A binder for this site on a Clostridium phage tail terminator family protein has to cover a stretch of β-sheet where hydrophobic side chains lie among amides and acids. Burying the former is favorable, but the latter need new hydrogen-bond partners when they lose their water. All structures here are predicted, and every binding outcome is computed from them rather than measured.

Target: MVAYNDIRNAFKTIITENYNGIPIYDESIQQGFKAPAFFMQLIPINGERENKNSKSRLMMMDVQYFPKDNSTDDAFDVVDGLENLFRDSIDVNGRSLKLEYTQYQTEYDGTGIVLHFNIFINYFELIREEPTGETASEVIVKGV

Starting nanobody, numbered sequentially along its chain: EVQLVESGGGLVQAGGSLRLSCVASGIIKNLLVLAWYRQPPGNERDWVATIVEGRTFYADSVKGRFTVSRDNAKNTLYLQMNSLEPEDTATYYCWDSLRGIWGQGTLVTVSS

Backbone model:
């Protein structure tokens, strides 16, 4: 089973390797940063089981980018770069996860331009029964 | 604080239609992930549909019959349910993924 943190780390590694010198923050650090900077948040989209033997996991990676000097050109360069990096699949601990599609939107947050680049991930996991009481129903949508 | 209030549930005959609403207060962020879930009587809560920035996603069991949409001006999420079957009987919940918030639910009963 691919853990959420494994997915997050795979995206972080790719972005770091291709945008060296630009820090990547998680959503818990929203003050005291300097552009350019990335933020990332992995968001589950679908619920738990689709049938008793497998589940479809549909997730969205929201990559936020604060462009250098509020530059629209810089933001669009990053759109082009991220689209090239995240076209087909991402390798997570030796497993290739399909990237369904991407989308982006720019907006103004009161201090400058923010790029939102969304990457949609779809994969299947086999459901394994555990002898303990821990179930998949608790994990996927509790909002943590 | 953010609250979600569902409405529009009721009793409907199989083959009928129903539209659910979820009114959200205080949601004006740059990214909004809202979903519908349902809990059939005596069963676990199942995912139904999600809307993310205008894109929609559906469970296989409801594709082609249900449509999720959003009115940003009213901060309202909708679920249009057509061709209803008895298996669609459940309490339907609205979910804000970013904030981890559930609504109170609205009951839909589909009779044969």
């Amino acid at each position: 089973m691919v853990a959420y943190n494994d997915i997050r780390n795979a995206f972080k590694t790719i972005i770091t390797e291709n945008y060296n010198g630009i820090p990547i923050y998680d959503e818990s650090i929203q003050q005291g940063f300097k552009a350019p900077a990335f933020f990332m948040q992995l968001i589950p989209i679908n619920g738990e089981r689709e049938n008793k033997n497998s589940k479809s996991r549909l997730m969205m990676m929201d990559v936020q980018y604060f462009p250098k000097d509020n530059s629209t050109d810089d933001a669009f360069d990053v759109v082009d770069g991220l689209e090239n990096l995240f076209r087909d699949s991402i390798d997570v601990n030796g497993r290739s996860l399909k990237l369904e599609y991407t989308q982006y939107q720019t907006e103004y947050d009161g201090t400058g331009i923010v790029l939102h680049f969304n990457i949609f991930i779809n994969y299947f996991e086999l459901i394994r029964e555990e002898p303990t009481g821990e179930t998949a129903s608790e994990v996927i949508v509790k909002g943590v | 604080e953010v609250q979600l209030v569902e409405s529009g549930g009721g009793l409907v005959q199989a083959g009928g239609s129903l539209r659910l609403s979820c009114v959200a207060s205080g949601i004006i962020k740059n990214l909004l992930v809202l979903a519908w879930y349902r809990q059939p009587p005596g069963n676990e809560r199942d995912w139904v549909a999600t809307i993310v920035e205008g894109r929609t996603f559906y469970a296989d069991s409801v594709k082609g019959r249900f449509t999720v949409s959003r009115d940003n001006a009213k901060n309202t999420l909708y679920l249009q349910m057509n061709s209803l079957e008895p298996e669609d009987t459940a309490t339907y919940y609205c979910w804000d993924s970013l904030r981890g918030i559930w609504g109170q639910g609205t009951l839909v009963t589909v009779s044969s």

Initially, binder V33, V52, F57 and L98 cover a hydrophobic strip formed by target I43, I45, L58, M60 and F120, while binder W47 and T50 hydrogen-bond to the backbone of target I45. Each step edits the working design, the best so far.

## Step 1: F57Y

For the F57Y variant, the interface is predicted to bind worse. In CDR2, F57 rests against target I45, L58 and F120. An added hydroxyl may suit this oily patch poorly, but the variant has no reliable pose to confirm that. F57 stays.

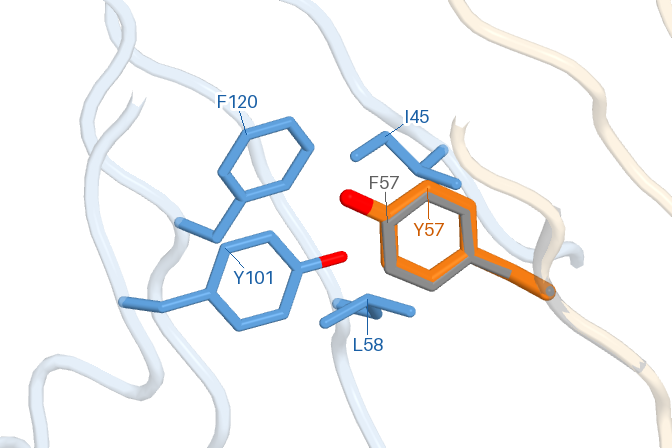
F57Y laid onto the earlier design's pose, with the old side chain gray, the new one orange, and target I45, L58, Y101 and F120 blue. In every panel, a dashed line is a polar contact in that particular model; the discussion ignores those that don't recur across predictions.

## Step 2: F57I

For F57I, we'd expect weaker binding than the working design's. Isoleucine is hydrophobic but shorter and branched, and its placement is again uncertain. Together, these steps suggest that the patch prefers a flat, wholly nonpolar ring. The edit is dropped.

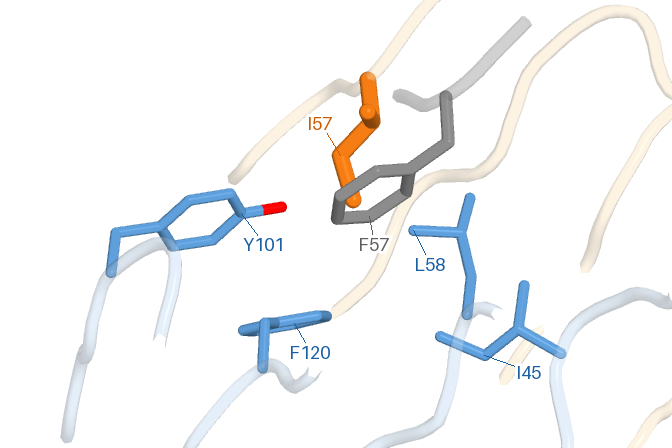
F57I beside target I45, L58, Y101 and F120.

## Step 3: L98Y

The L98Y form is predicted to grip the target more tightly. This CDR3 position keeps its contacts with target Q41 and I43 and now also touches and hydrogen-bonds to target D62. Tyrosine plausibly suits this boundary between nonpolar and charged surface. Binder E53 also gains contact with target Q105. L98Y is carried forward.

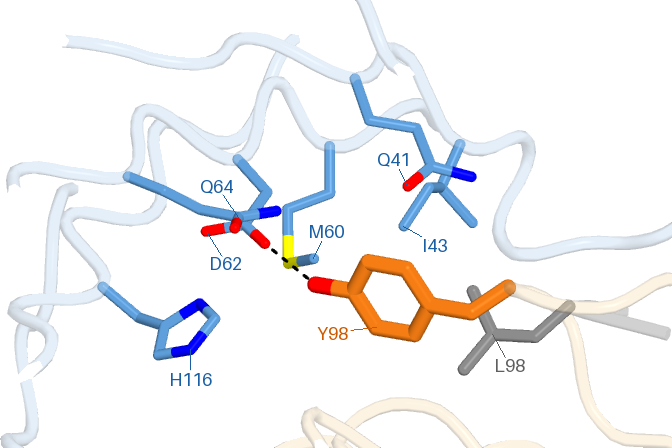
L98Y among target Q41, I43, M60 and D62.

## Step 4: E53W+R55Q+S97A

Against the target, E53W+R55Q+S97A is predicted to perform better than the working design. In CDR2, W53 keeps glutamate's contact with target Q105, reaches H116 and hydrogen-bonds to N118. Binder Q55 hydrogen-bonds to target Y101, giving up arginine's bond to Q103 and contact with F120. CDR3 position 97 only grazes the target, before and after. All three edits are kept, though their contributions cannot be separated here.

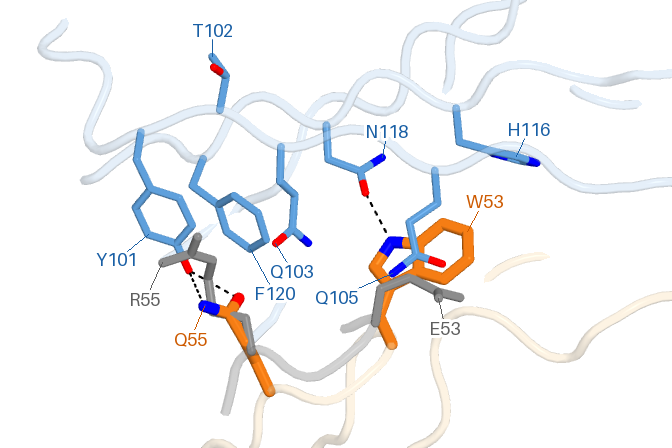
R55Q and E53W facing target Y101, Q103, Q105, H116 and N118.

## Step 5: W53N+F57M+Y98K

Judged against the working design, W53N+F57M+Y98K confers greatly diminished predicted binding. Aromatic rings disappear from both CDR2 and CDR3, and no dependable pose emerges. Lost packing is a likely cause, but no single edit can be blamed. None is kept.

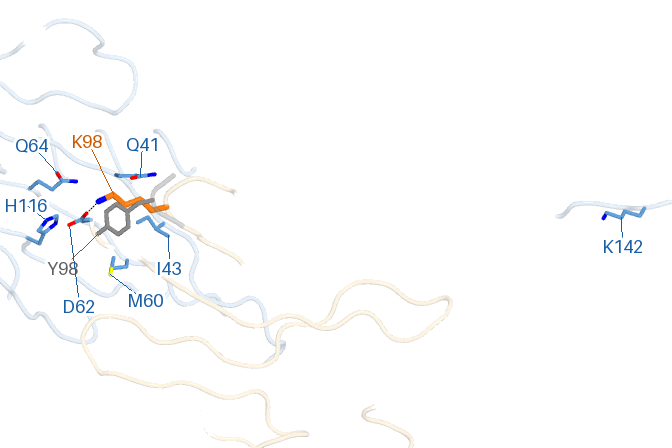
Y98K near target Q41, I43 and D62.

## Step 6: Q55R

With Q55R, the modelled interface binds about the same. The restored arginine still lies against target Y101 but hydrogen-bonds to Q103 instead, and binder Y98 gains a bond to target Q64. Either long polar side chain seems acceptable, so step 4's gain probably owes little to R55Q. Q55 stays.

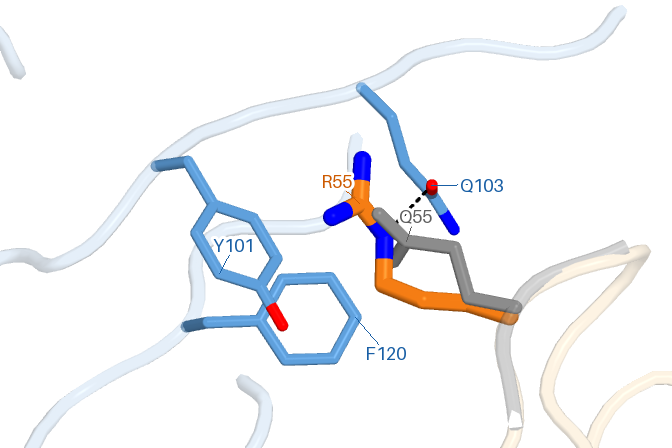
Q55R beside target Y101, Q103 and F120.

## Step 7: A97E

For A97E, we'd expect binding to be weaker than the working design's. Glutamate presses against target I43, which alanine only brushes, and binder Y98 loses its backbone hydrogen bond to target Q41. Both that loss and a charge beside a hydrophobic residue could be costly. A97 is retained.

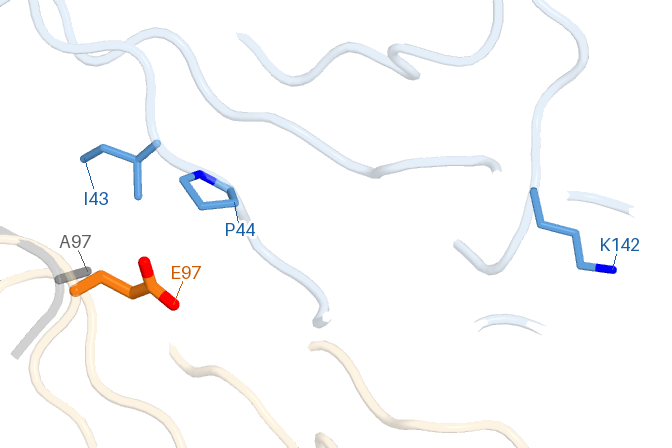
A97E near target I43, P44 and K142.

## Step 8: W53Y

The W53Y form is predicted to grip less tightly. Tyrosine hydrogen-bonds to target N118 and leans on it, but gives up target Q105 and H116. The broader indole apparently supplies packing that the hydrogen bond cannot replace, and W53 stays.

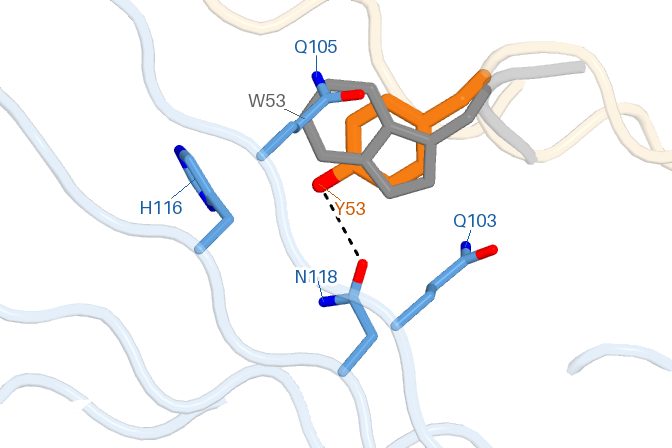
W53Y with target Q103, Q105, H116 and N118.

## Step 9: K29R

The K29R variant is computed to perform better than the working design. In CDR1, lysine only skims target E107 and D109, whereas arginine settles against D109 and hydrogen-bonds to target S28. The charge is unchanged, so the reach and hydrogen-bonding geometry of the guanidinium group may explain the gain. K29R is kept.

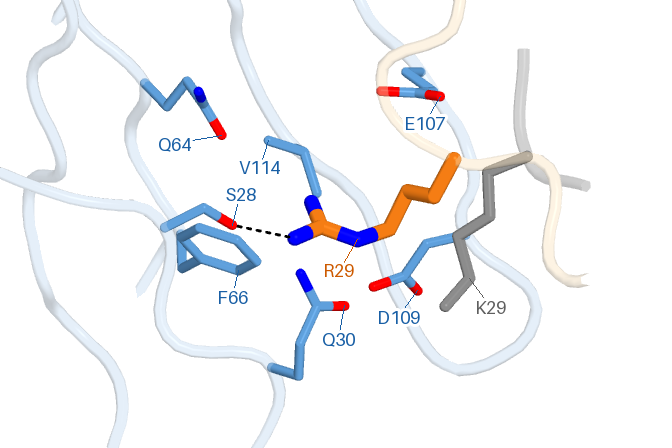
K29R near target S28, E107 and D109.

## Step 10: I28T

Judged against the working design, I28T confers essentially no change in predicted binding. Neither side chain at this CDR1 position makes lasting contact with the target, which fits the indifference to added polarity. I28 remains.

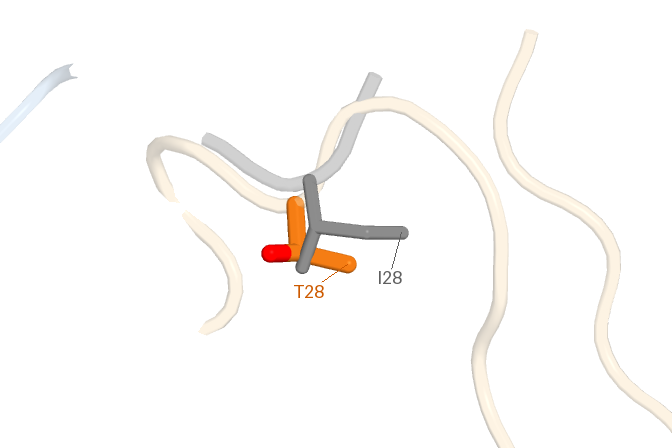
I28T, with no target residue close enough to draw.

## Step 11: Y98W

For Y98W, the interface is predicted to bind worse. Tryptophan preserves the hydrogen bonds to target Q41 and D62, but loses tyrosine's packing against those residues and I43, and the binder shifts. The larger ring probably fits less snugly. Y98 stays.

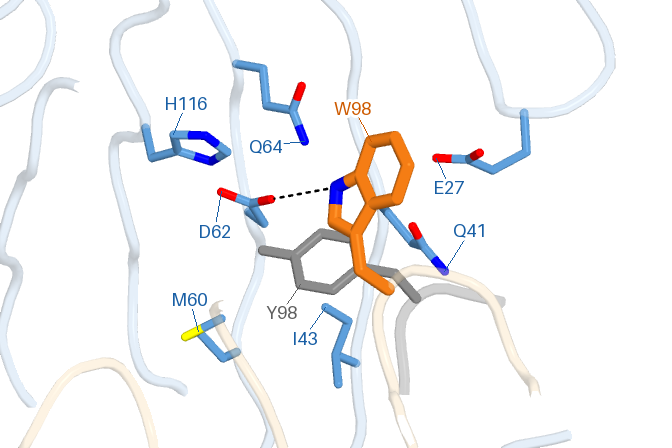
Y98W among target Q41, I43, D62 and Q64.

## Step 12: Y98L

For Y98L, we'd expect far weaker binding than the working design's. Leucine retains the backbone bond to target Q41 and contact with I43, but no longer engages D62, and the pose moves. Read with step 11, this suggests that the position needs both close packing and a polar tip. The reversion is discarded.

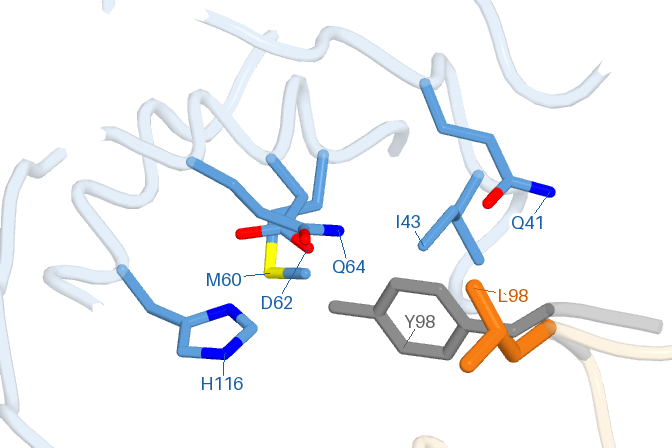
Y98L beside target Q41, I43 and D62.

## Step 13: R29S+L32F+Y58W

The R29S+L32F+Y58W form is predicted to hold the target less tightly. Serine loses arginine's contacts with target S28 and D109. In CDR1, F32 adds target E107 to leucine's contact with H116, while CDR2 position 58 still makes no steady contact. The binder shifts, and its W53 loses the bond to target N118. The cause cannot be pinned on one edit, and all are dropped.

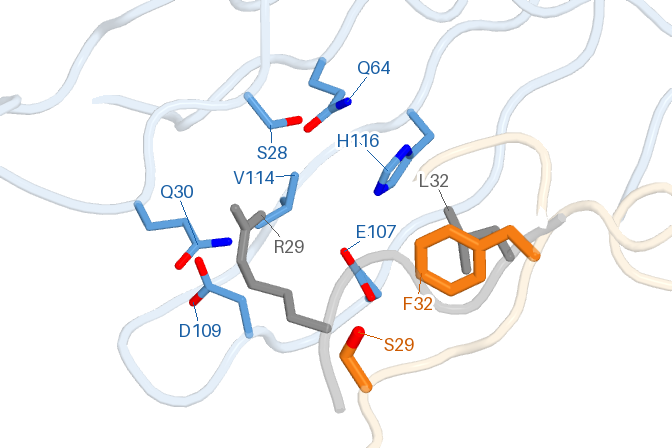
R29S and L32F with target S28, E107, D109 and H116.

## Step 14: W53G

Against the target, W53G is expected to perform worse than the working design. Glycine scarcely reaches target Q105, the interactions with H116 and N118 vanish, and the pose changes. This supports a role for the indole's broad surface. W53 is retained.

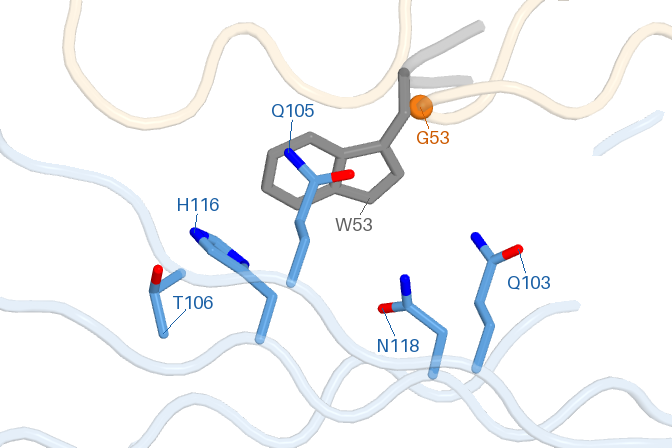
W53G facing target Q105, H116 and N118.

## Step 15: V33I+W53Y+Y58G

Relative to the working design, V33I+W53Y+Y58G confers diminished predicted binding. In CDR1, I33 only grazes target I43 and M60, whereas valine sits against I43. Binder Y53 contacts target Q103 and Q105 and bonds to N118 but leaves H116, and binder G58 brushes target E48.

In the shifted pose, binder L31 meets target D62 and H116, and binder Y98 bonds to target Q64, while binder R29 and L32 lose their packing against target D109 and H116. W53Y is unfavorable alone and may contribute here. None of these edits is kept.

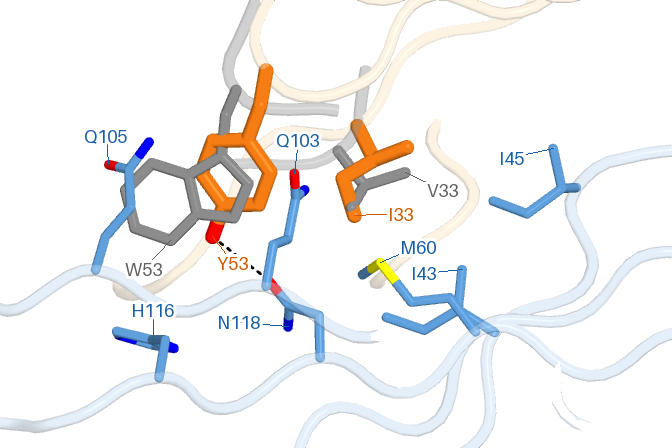
W53Y and V33I with target I43, M60, Q103, Q105 and N118.

## Step 16: L32I

For L32I, the interface is predicted to bind better. Both isomers rest on target H116. Elsewhere, binder V33 gains target I45, and binder R29 loses its packing against target D109. Branching nearer the backbone may reseat CDR1, though the contacts do not clearly explain the gain. L32I is kept.

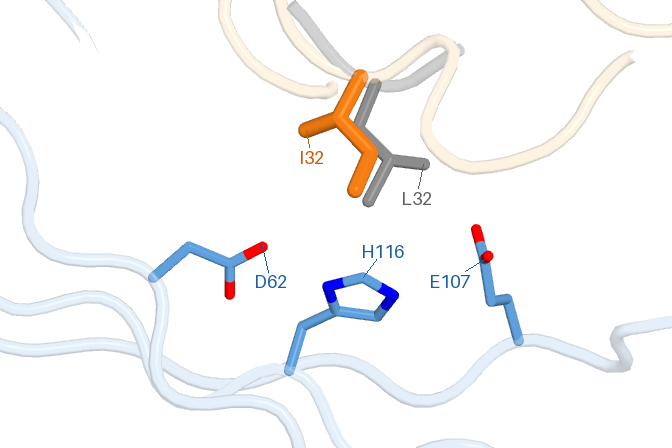
L32I beside target D62, E107 and H116.

## The resulting design

The overall best carries K29R+L32I+E53W+R55Q+S97A+L98Y. It is predicted to bind far better than the start, with a confidently modelled interface.

Final sequence: EVQLVESGGGLVQAGGSLRLSCVASGIIRNLIVLAWYRQPPGNERDWVATIVWGQTFYADSVKGRFTVSRDNAKNTLYLQMNSLEPEDTATYYCWDAYRGIWGQGTLVTVSS

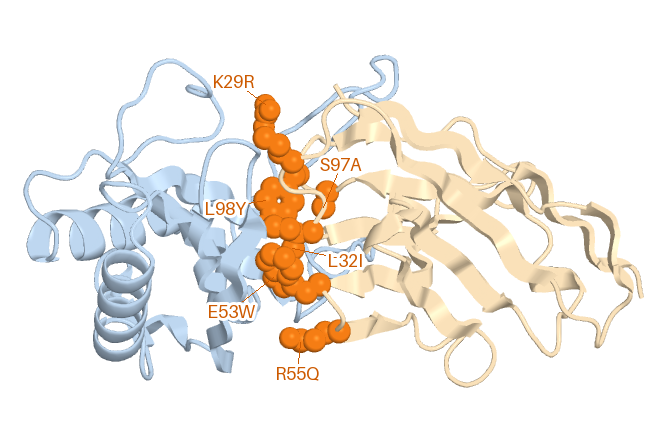
The final complex, with the target pale blue, the binder pale orange and the side chains that differ from the start as orange spheres.

The predictions favor three aromatic anchors on the binder. Phenylalanine at 57 covers target I45 and L58. Tryptophan at 53 spans target Q105 and H116 while bonding to N118, and tyrosine at 98 lies against target Q41 and I43 while bonding to D62.

Around them, binder V33 and V52 cover the hydrophobic strip, binder T50 bonds to the backbone of target I45, and binder W47 and W95 contact target N46, G47 and P44. Isoleucine is favored over leucine at binder position 32, as is arginine over lysine at 29, although R29 is not among the final contacts. Binder position 55 accepts glutamine or arginine, and 28 isoleucine or threonine.

The predictions disfavor glutamate at binder position 97 and every tested replacement of the anchors, even by another aromatic. This target appears to want rings matched to each patch: wholly nonpolar over the hydrophobic strip, and able to hydrogen-bond where the surface turns polar.